The target is the bacterial toxin RelG.

Target sequence: MRPYRARYTAEAAAIIRKLHPTVKAVVRSGIDELLKAPLAGHELQFELSGFRSFRVARYRIIYRINDDESCIEIHYVGPRRDVYESFRDLLSQ

Starting binder: MSKKERKELEEKFLRNLDRLKEVTGGFKKLIEYNIKRFKKAKTAEQKERVIIFLAILIYLLKNDNV

In silico complex, binder last:
């Protein structure tokens, strides 16, 4: 059994850095769960074939398993609802 | 990065950008943000990351309640 570690894209890291501390804790707990069970997210299709989506509370984590590097690549973390509004707010800064 | 590789990446970017425009109804700031990121990306890997991020945005916007 190989331990997985988390790696973050610049985009995912930037999003996580801006989260409220309480939300950050929930997201971290979800990532810890994924490190123990990488297959927990459901597989995505088409252009995102090879990616998975995992729901933690009101948030969604989009990630990919990289077996060659024994890591989970976190590509996006964000709310499951009001996605348009969240991006509108993020980009208004 | 070869001329052929650059052209293929640009075509893929433009296709995903068009899809994002359709899904968002032309959300100008989001469109401009991704154009800026693609222009700044210098390696094939960096350009591919922008293309993948567009695919993620499209997925998220289509599956807002899932």
């Amino acid at each position: 059994m190989r331990p997985y570690r988390a790696r973050y894209t610049a985009e995912a890291a930037a999003i996580i850095r801006k989260l409220h501390p309480t939300v950050k804790a929930v997201v971290r707990s979800g990532i810890d769960e994924l490190l123990k069970a990488p297959l927990a997210g459901h597989e995505l299709q088409f252009e995102l074939s090879g990616f998975r989506s995992f729901r933690v509370a009101r948030y969604r984590i989009i990630y990919r398993i990289n077996d060659d590097e024994s890591c989970i690549e976190i590509h996006y973390v964000g709310p499951r609802r009001d996605v348009y509004e969240s991006f509108r707010d993020l980009l208004s800064q | 990065m070869s001329k052929k590789e650059r052209k293929e990446l640009e075509e893929k970017f433009l296709r995903n950008l068009d899809r994002l425009k359709e899904v968002t109804g032309g959300f100008k700031k989001l469109i401009e943000y991704n154009i800026k990121r693609f222009k700044k990306a210098k390696t094939a890997e960096q350009k591919e990351r922008v293309i993948i991020f567009l695919a993620i945005l499209i997925y998220l916007l289509k599956n807002d309640n899932v």

All structures and outcomes described here were predicted by a structural model and, though plausible, have not been tested by experiment.

## Mutant 1: I52M, L61F, N63W

With I52M and L61F in binder helix 3 and N63W in the following loop, predicted affinity fell sharply. I52 had rested against target F51, L61 against target V83 and Y84, and N63 had made a backbone hydrogen bond with target R60. The mutant could not be placed reliably, so no single replacement could be blamed.

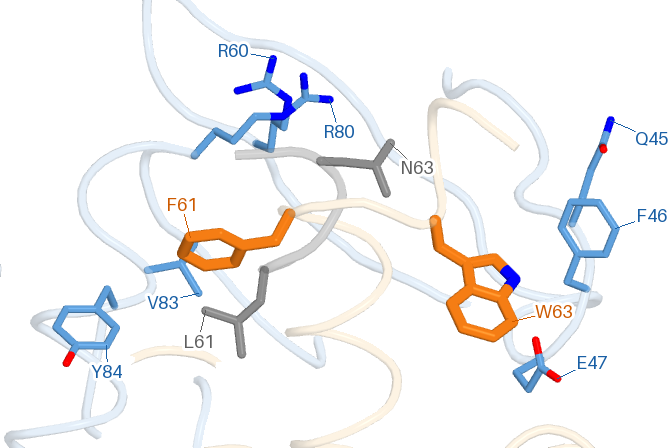
L61F and N63W near target R60, V83 and Y84, with old side chains gray, new ones orange and target residues blue. In every panel, a dashed line is a polar contact in that particular model; the text counts only contacts that most of the models share.

## Mutant 2: T24S, K29A, N63D

Combining T24S in helix 1, K29A in helix 2 and N63D also lowered predicted affinity steeply. T24 had lacked a stable partner, whereas K29 had lain against target L91 and N63 had bonded to target R60. No dependable complex emerged to explain the loss.

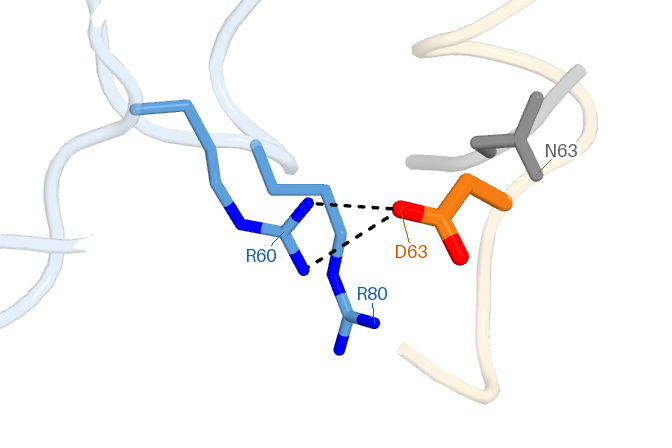
N63D beside target R60 and R80.

## Mutant 3: D64A, N65D

Predicted affinity fell after the terminal loop replacements D64A and N65D. D64 had contacted target R81 and V83 and hydrogen-bonded to the backbone of target D82 and V83, bonds that an alanine side chain cannot make. D65 gained a main-chain hydrogen bond with target R80, apparently too little compensation.

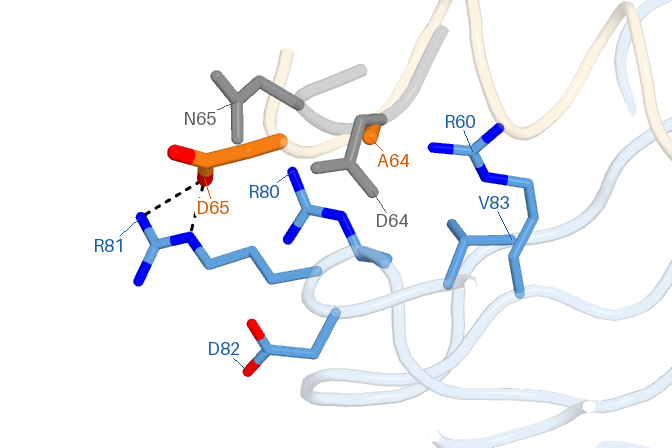
D64A and N65D with target R60 and R80 through V83.

## Mutant 4: F53N, A55K

F53N and A55K, both in helix 3, brought a large fall in predicted affinity. F53 had leaned on target E11, and A55 on target L48. Making both positions polar may have weakened the helix's nonpolar face, but the mutant's placement was too uncertain to tell. The starting design remained the incumbent, the best so far.

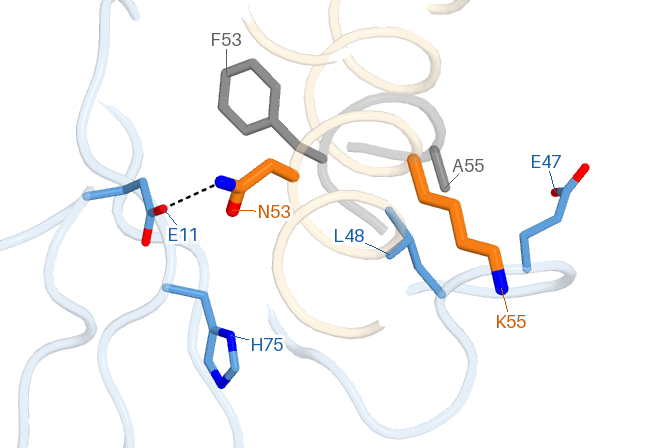
F53N and A55K among target E11, E47, L48 and H75.

## Mutant 5: N34Q, L61F

With N34Q in helix 2 and L61F in helix 3, predicted affinity rose, and this mutant became the incumbent. F61 kept leucine's contacts with target V83 and Y84 and also reached target F87, while binder F27 gained target L91. The larger ring plausibly suited this aromatic patch. Position 34 had no persistent target contact before or after, though an indirect contribution could not be excluded.

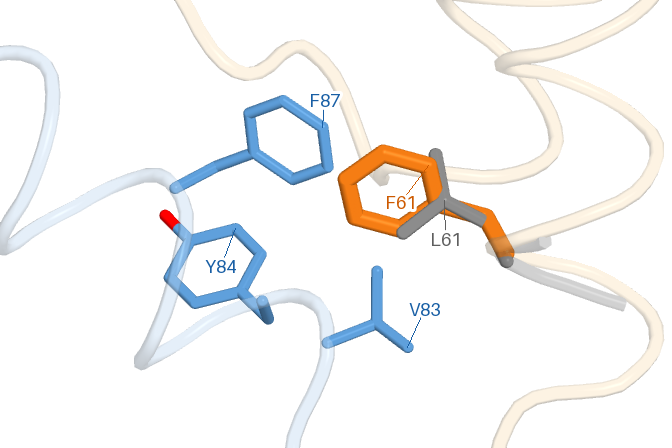
L61F with target V83, Y84 and F87.

## Mutant 6: F53N, A55K

F53N and A55K were repeated on the new incumbent, and predicted affinity again fell steeply. As before, they replaced the residues facing target E11 and L48, and no trustworthy binding mode resulted. Q34 and F61 were not enough to make the pair tolerable.

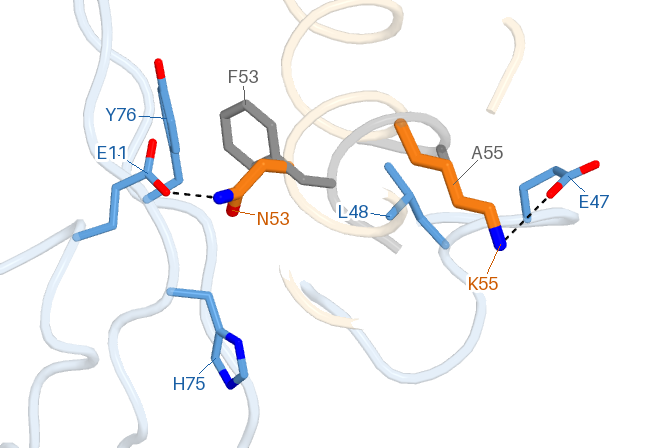
A55K and F53N near target E11, E47, L48 and Y76.

## Mutant 7: K29A, A55K, Y59M

K29A in helix 2, together with A55K and Y59M in helix 3, lowered predicted affinity. Position 29 only grazed the target either way. K55 kept target L48 and added a salt bridge to target E47, and M59 retained tyrosine's contacts with target L44, L48 and I62. These contacts did not explain the fall, although elsewhere binder F27 lost target R88 and binder D64 lost its packing against target R81.

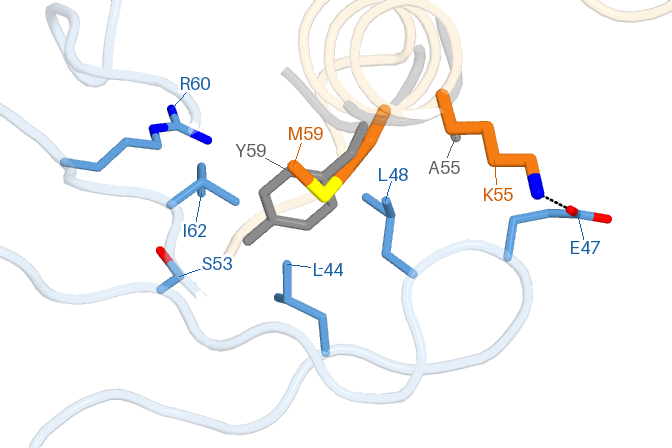
Y59M and A55K with target L44, E47, L48 and I62.

## Mutant 8: K29G, L30Y, N63S

Predicted affinity fell a long way with K29G and L30Y in helix 2 and N63S in the terminal loop. L30 had sat against target L91, and N63 had bonded to target R60. Glycine may have loosened the helix, or tyrosine crowded the interface, but there was no reliable complex in which to check.

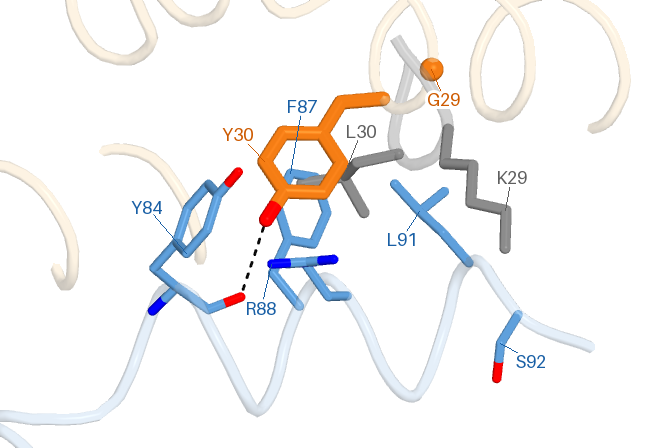
L30Y and K29G near target F87, R88, L91 and S92.

## Mutant 9: I31Q, L57M

I31Q in helix 2 and L57M in helix 3 raised predicted affinity, and both were carried forward. M57 met target F87 just as leucine had, and position 31 remained without a lasting target contact. Flexible methionine may have fitted the ring better, but the contacts left the gain unexplained.

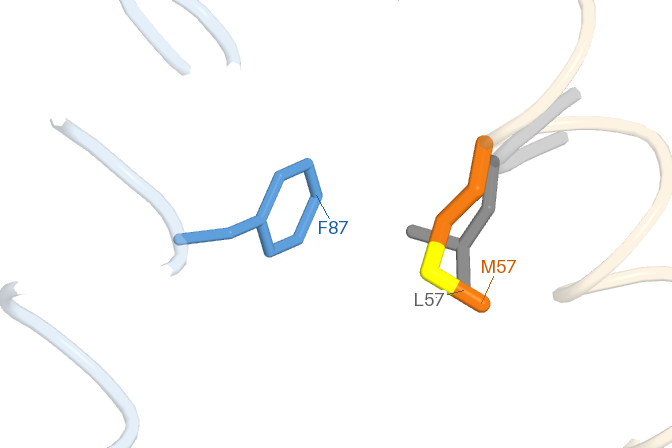
L57M next to target F87.

## Mutant 10: F27M, R49E

Pairing F27M, in the loop before helix 2, with R49E in helix 3 made predicted affinity fall. F27 had spanned target Y84, F87, R88 and L91, whereas methionine reached only Y84 and R88. Unlike arginine, E49 rested on target T9, but it also brought negative charge near target E11. Either reduced nonpolar coverage or repulsion could have been responsible.

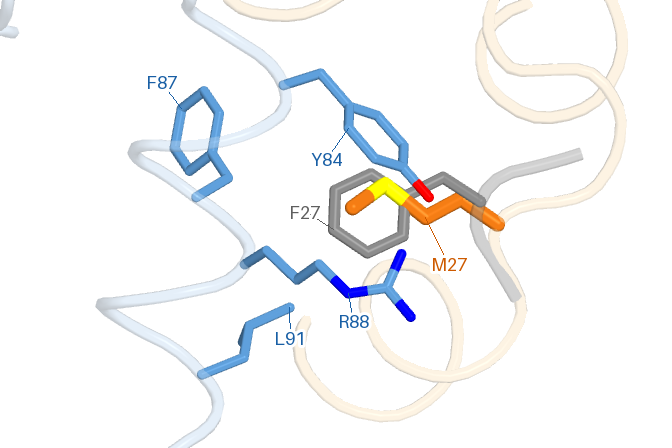
F27M with target Y84, F87, R88 and L91.

## Mutant 11: R37E, N63E, V66E

R37E in helix 2, with N63E and V66E in the terminal loop, sent predicted affinity sharply down. Reversing the charge at position 37 turned a salt bridge with target E11 into a meeting of like charges. E63 formed a salt bridge with target R60, but position 66 lost its backbone hydrogen bond to that residue. The losses seemingly outweighed the new ion pair.

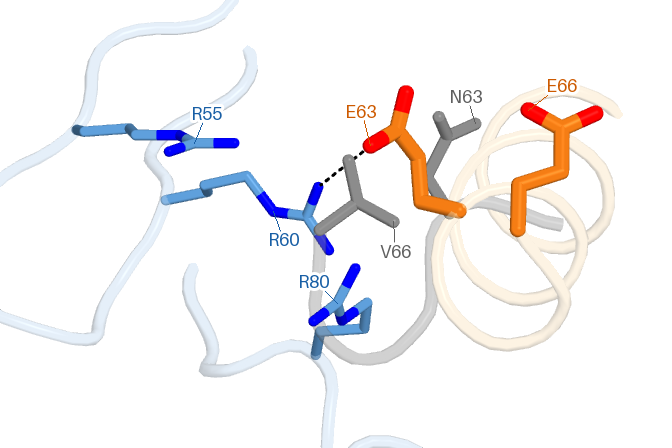
N63E and V66E near target R55, R60 and R80.

## Mutant 12: F27D, D64G

A steep fall in predicted affinity followed the loop replacements F27D and D64G. D27 hydrogen-bonded to target Y84 and paired with target R88, but gave up target F87 and L91. G64 lost the bonds to the backbone of target D82 and V83. The new polar contacts probably could not repay the loss of both the ring and those bonds.

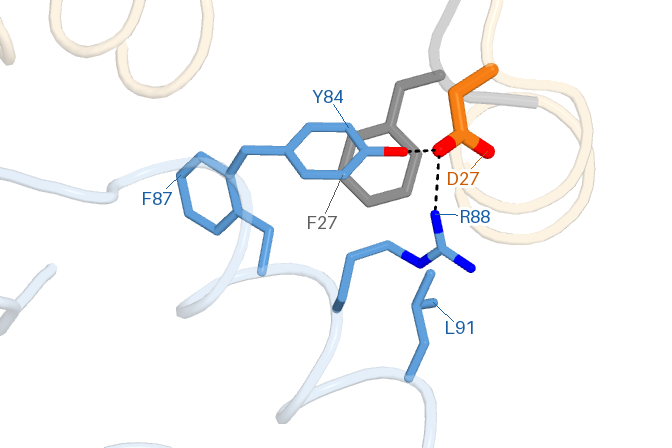
F27D among target Y84, F87, R88 and L91.

## Mutant 13: R49E, F53N, A55K

When helix 3 received R49E, F53N and A55K together, predicted affinity rose, giving a new incumbent. E49 settled against target T9. N53 kept contact with target E11 and Y76 and hydrogen-bonded to the backbone of target H75, which a phenyl ring cannot do. K55 left target L48 and formed a salt bridge with target E47. The binder also shifted, bringing its L30 onto target Y84, V50 onto target E11 and M57 onto target Y76, while its F27 lost target F87 and L91.

Each replacement had previously appeared in losing mutants. E49 may have helped the other two adopt the shifted arrangement, but Q31 and M57 had also arrived since mutant 6, so the credit could not be assigned.

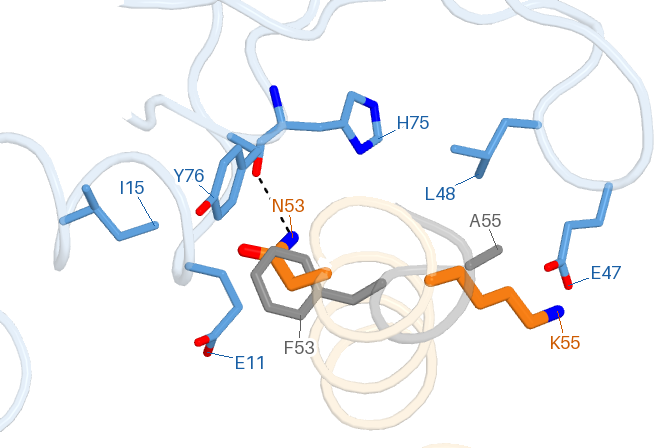
F53N and A55K with target E11, E47, H75 and Y76.

## Mutant 14: E49M, F61Q

Predicted affinity fell with E49M and F61Q in helix 3. Position 49 moved from target T9 to target H75. Q61 hydrogen-bonded to the backbone of target D82 and V83 but lost phenylalanine's contact with target Y84. The binder shifted again, and its K55 lost the salt bridge to target E47. Both losses may have mattered.

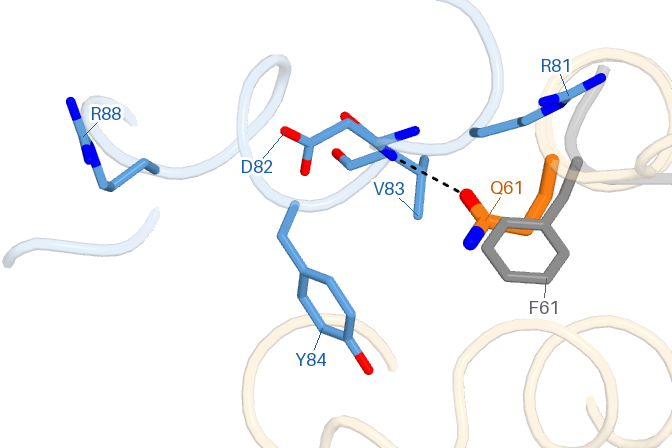
F61Q beside target R81, D82, V83 and Y84.

## Mutant 15: N53Y, L60V

N53Y and L60V, also in helix 3, lowered predicted affinity greatly. Y53 still touched target E11 and Y76 but lacked the bond to the backbone of target H75. V60 kept target I62 and Y76 and added target R60, though valine is shorter than leucine and less suited to a helix. Since the aromatic F53 had served in earlier incumbents, a ring at position 53 was an incomplete explanation.

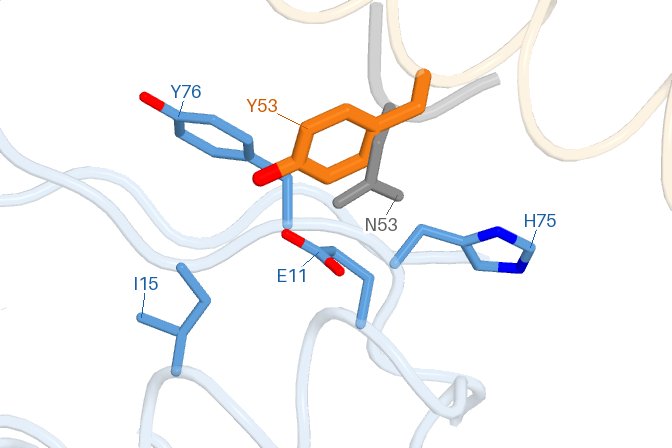
N53Y with target E11, I15, H75 and Y76.

## Mutant 16: F27L, E49D, Y59L

With the loop replacement F27L and the helix 3 replacements E49D and Y59L, predicted affinity fell sharply. F27 had covered target Y84, E85 and R88, and E49 had met target T9. Y59 had lain against target L44 and L48 while bonding to the backbone of target Q45. The smaller side chains may have fallen short of these partners, but the mutant could not be positioned with confidence.

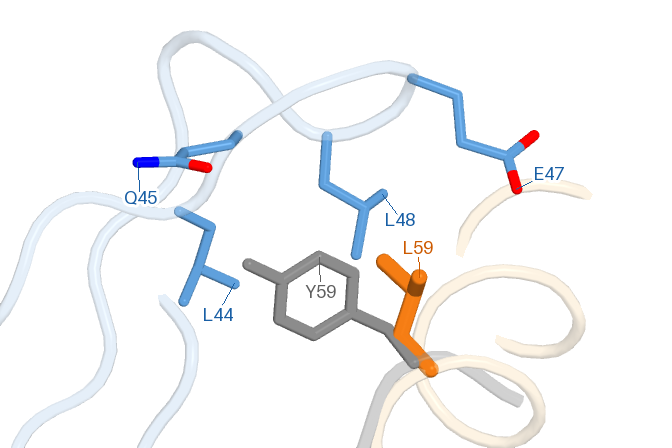
Y59L, laid onto the incumbent's pose, near target L44, Q45, E47 and L48.

## What RelG wants from a binder

The best design was mutant 13, which carried I31Q, N34Q, R49E, F53N, A55K, L57M and L61F. Its modelled interface was confident, and its predicted affinity stood far above that of the start.

Final binder: MSKKERKELEEKFLRNLDRLKEVTGGFKKLQEYQIKRFKKAKTAEQKEEVIINLKIMIYLFKNDNV

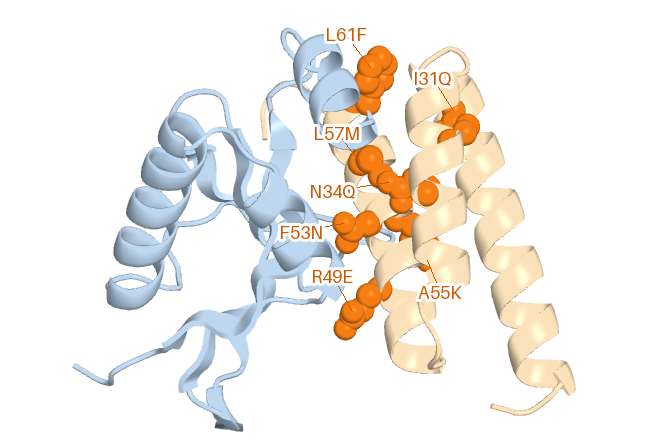
The final complex, with the target pale blue, the binder pale orange and side chains that differ from the start as orange spheres.

The predictions favored a nonpolar face on binder helix 3, with I52 against target F51, and I56, M57 and L60 over the patch formed by target L48, I62 and Y76. They also favored aromatic rings at binder positions 27 and 61, near target Y84, and at 59, near target L44 and L48.

Around this core, the preferred design placed positive side chains opposite target glutamates: binder R37 at target E11, and binder R19 and K55 at target E47. Binder N53 and Y59 hydrogen-bonded to the target backbone, and binder V66 made a backbone bond with target R60. E49, N53 and K55 were favored only as a set.

The predictions disfavored mutants that removed the rings at binder positions 27, 59 or 61, reversed the charge at 37, shortened L60, or replaced N63 or D64, even when new salt bridges or hydrogen bonds appeared. Because every mutant combined replacements, these preferences were better supported for the combinations than for any one position.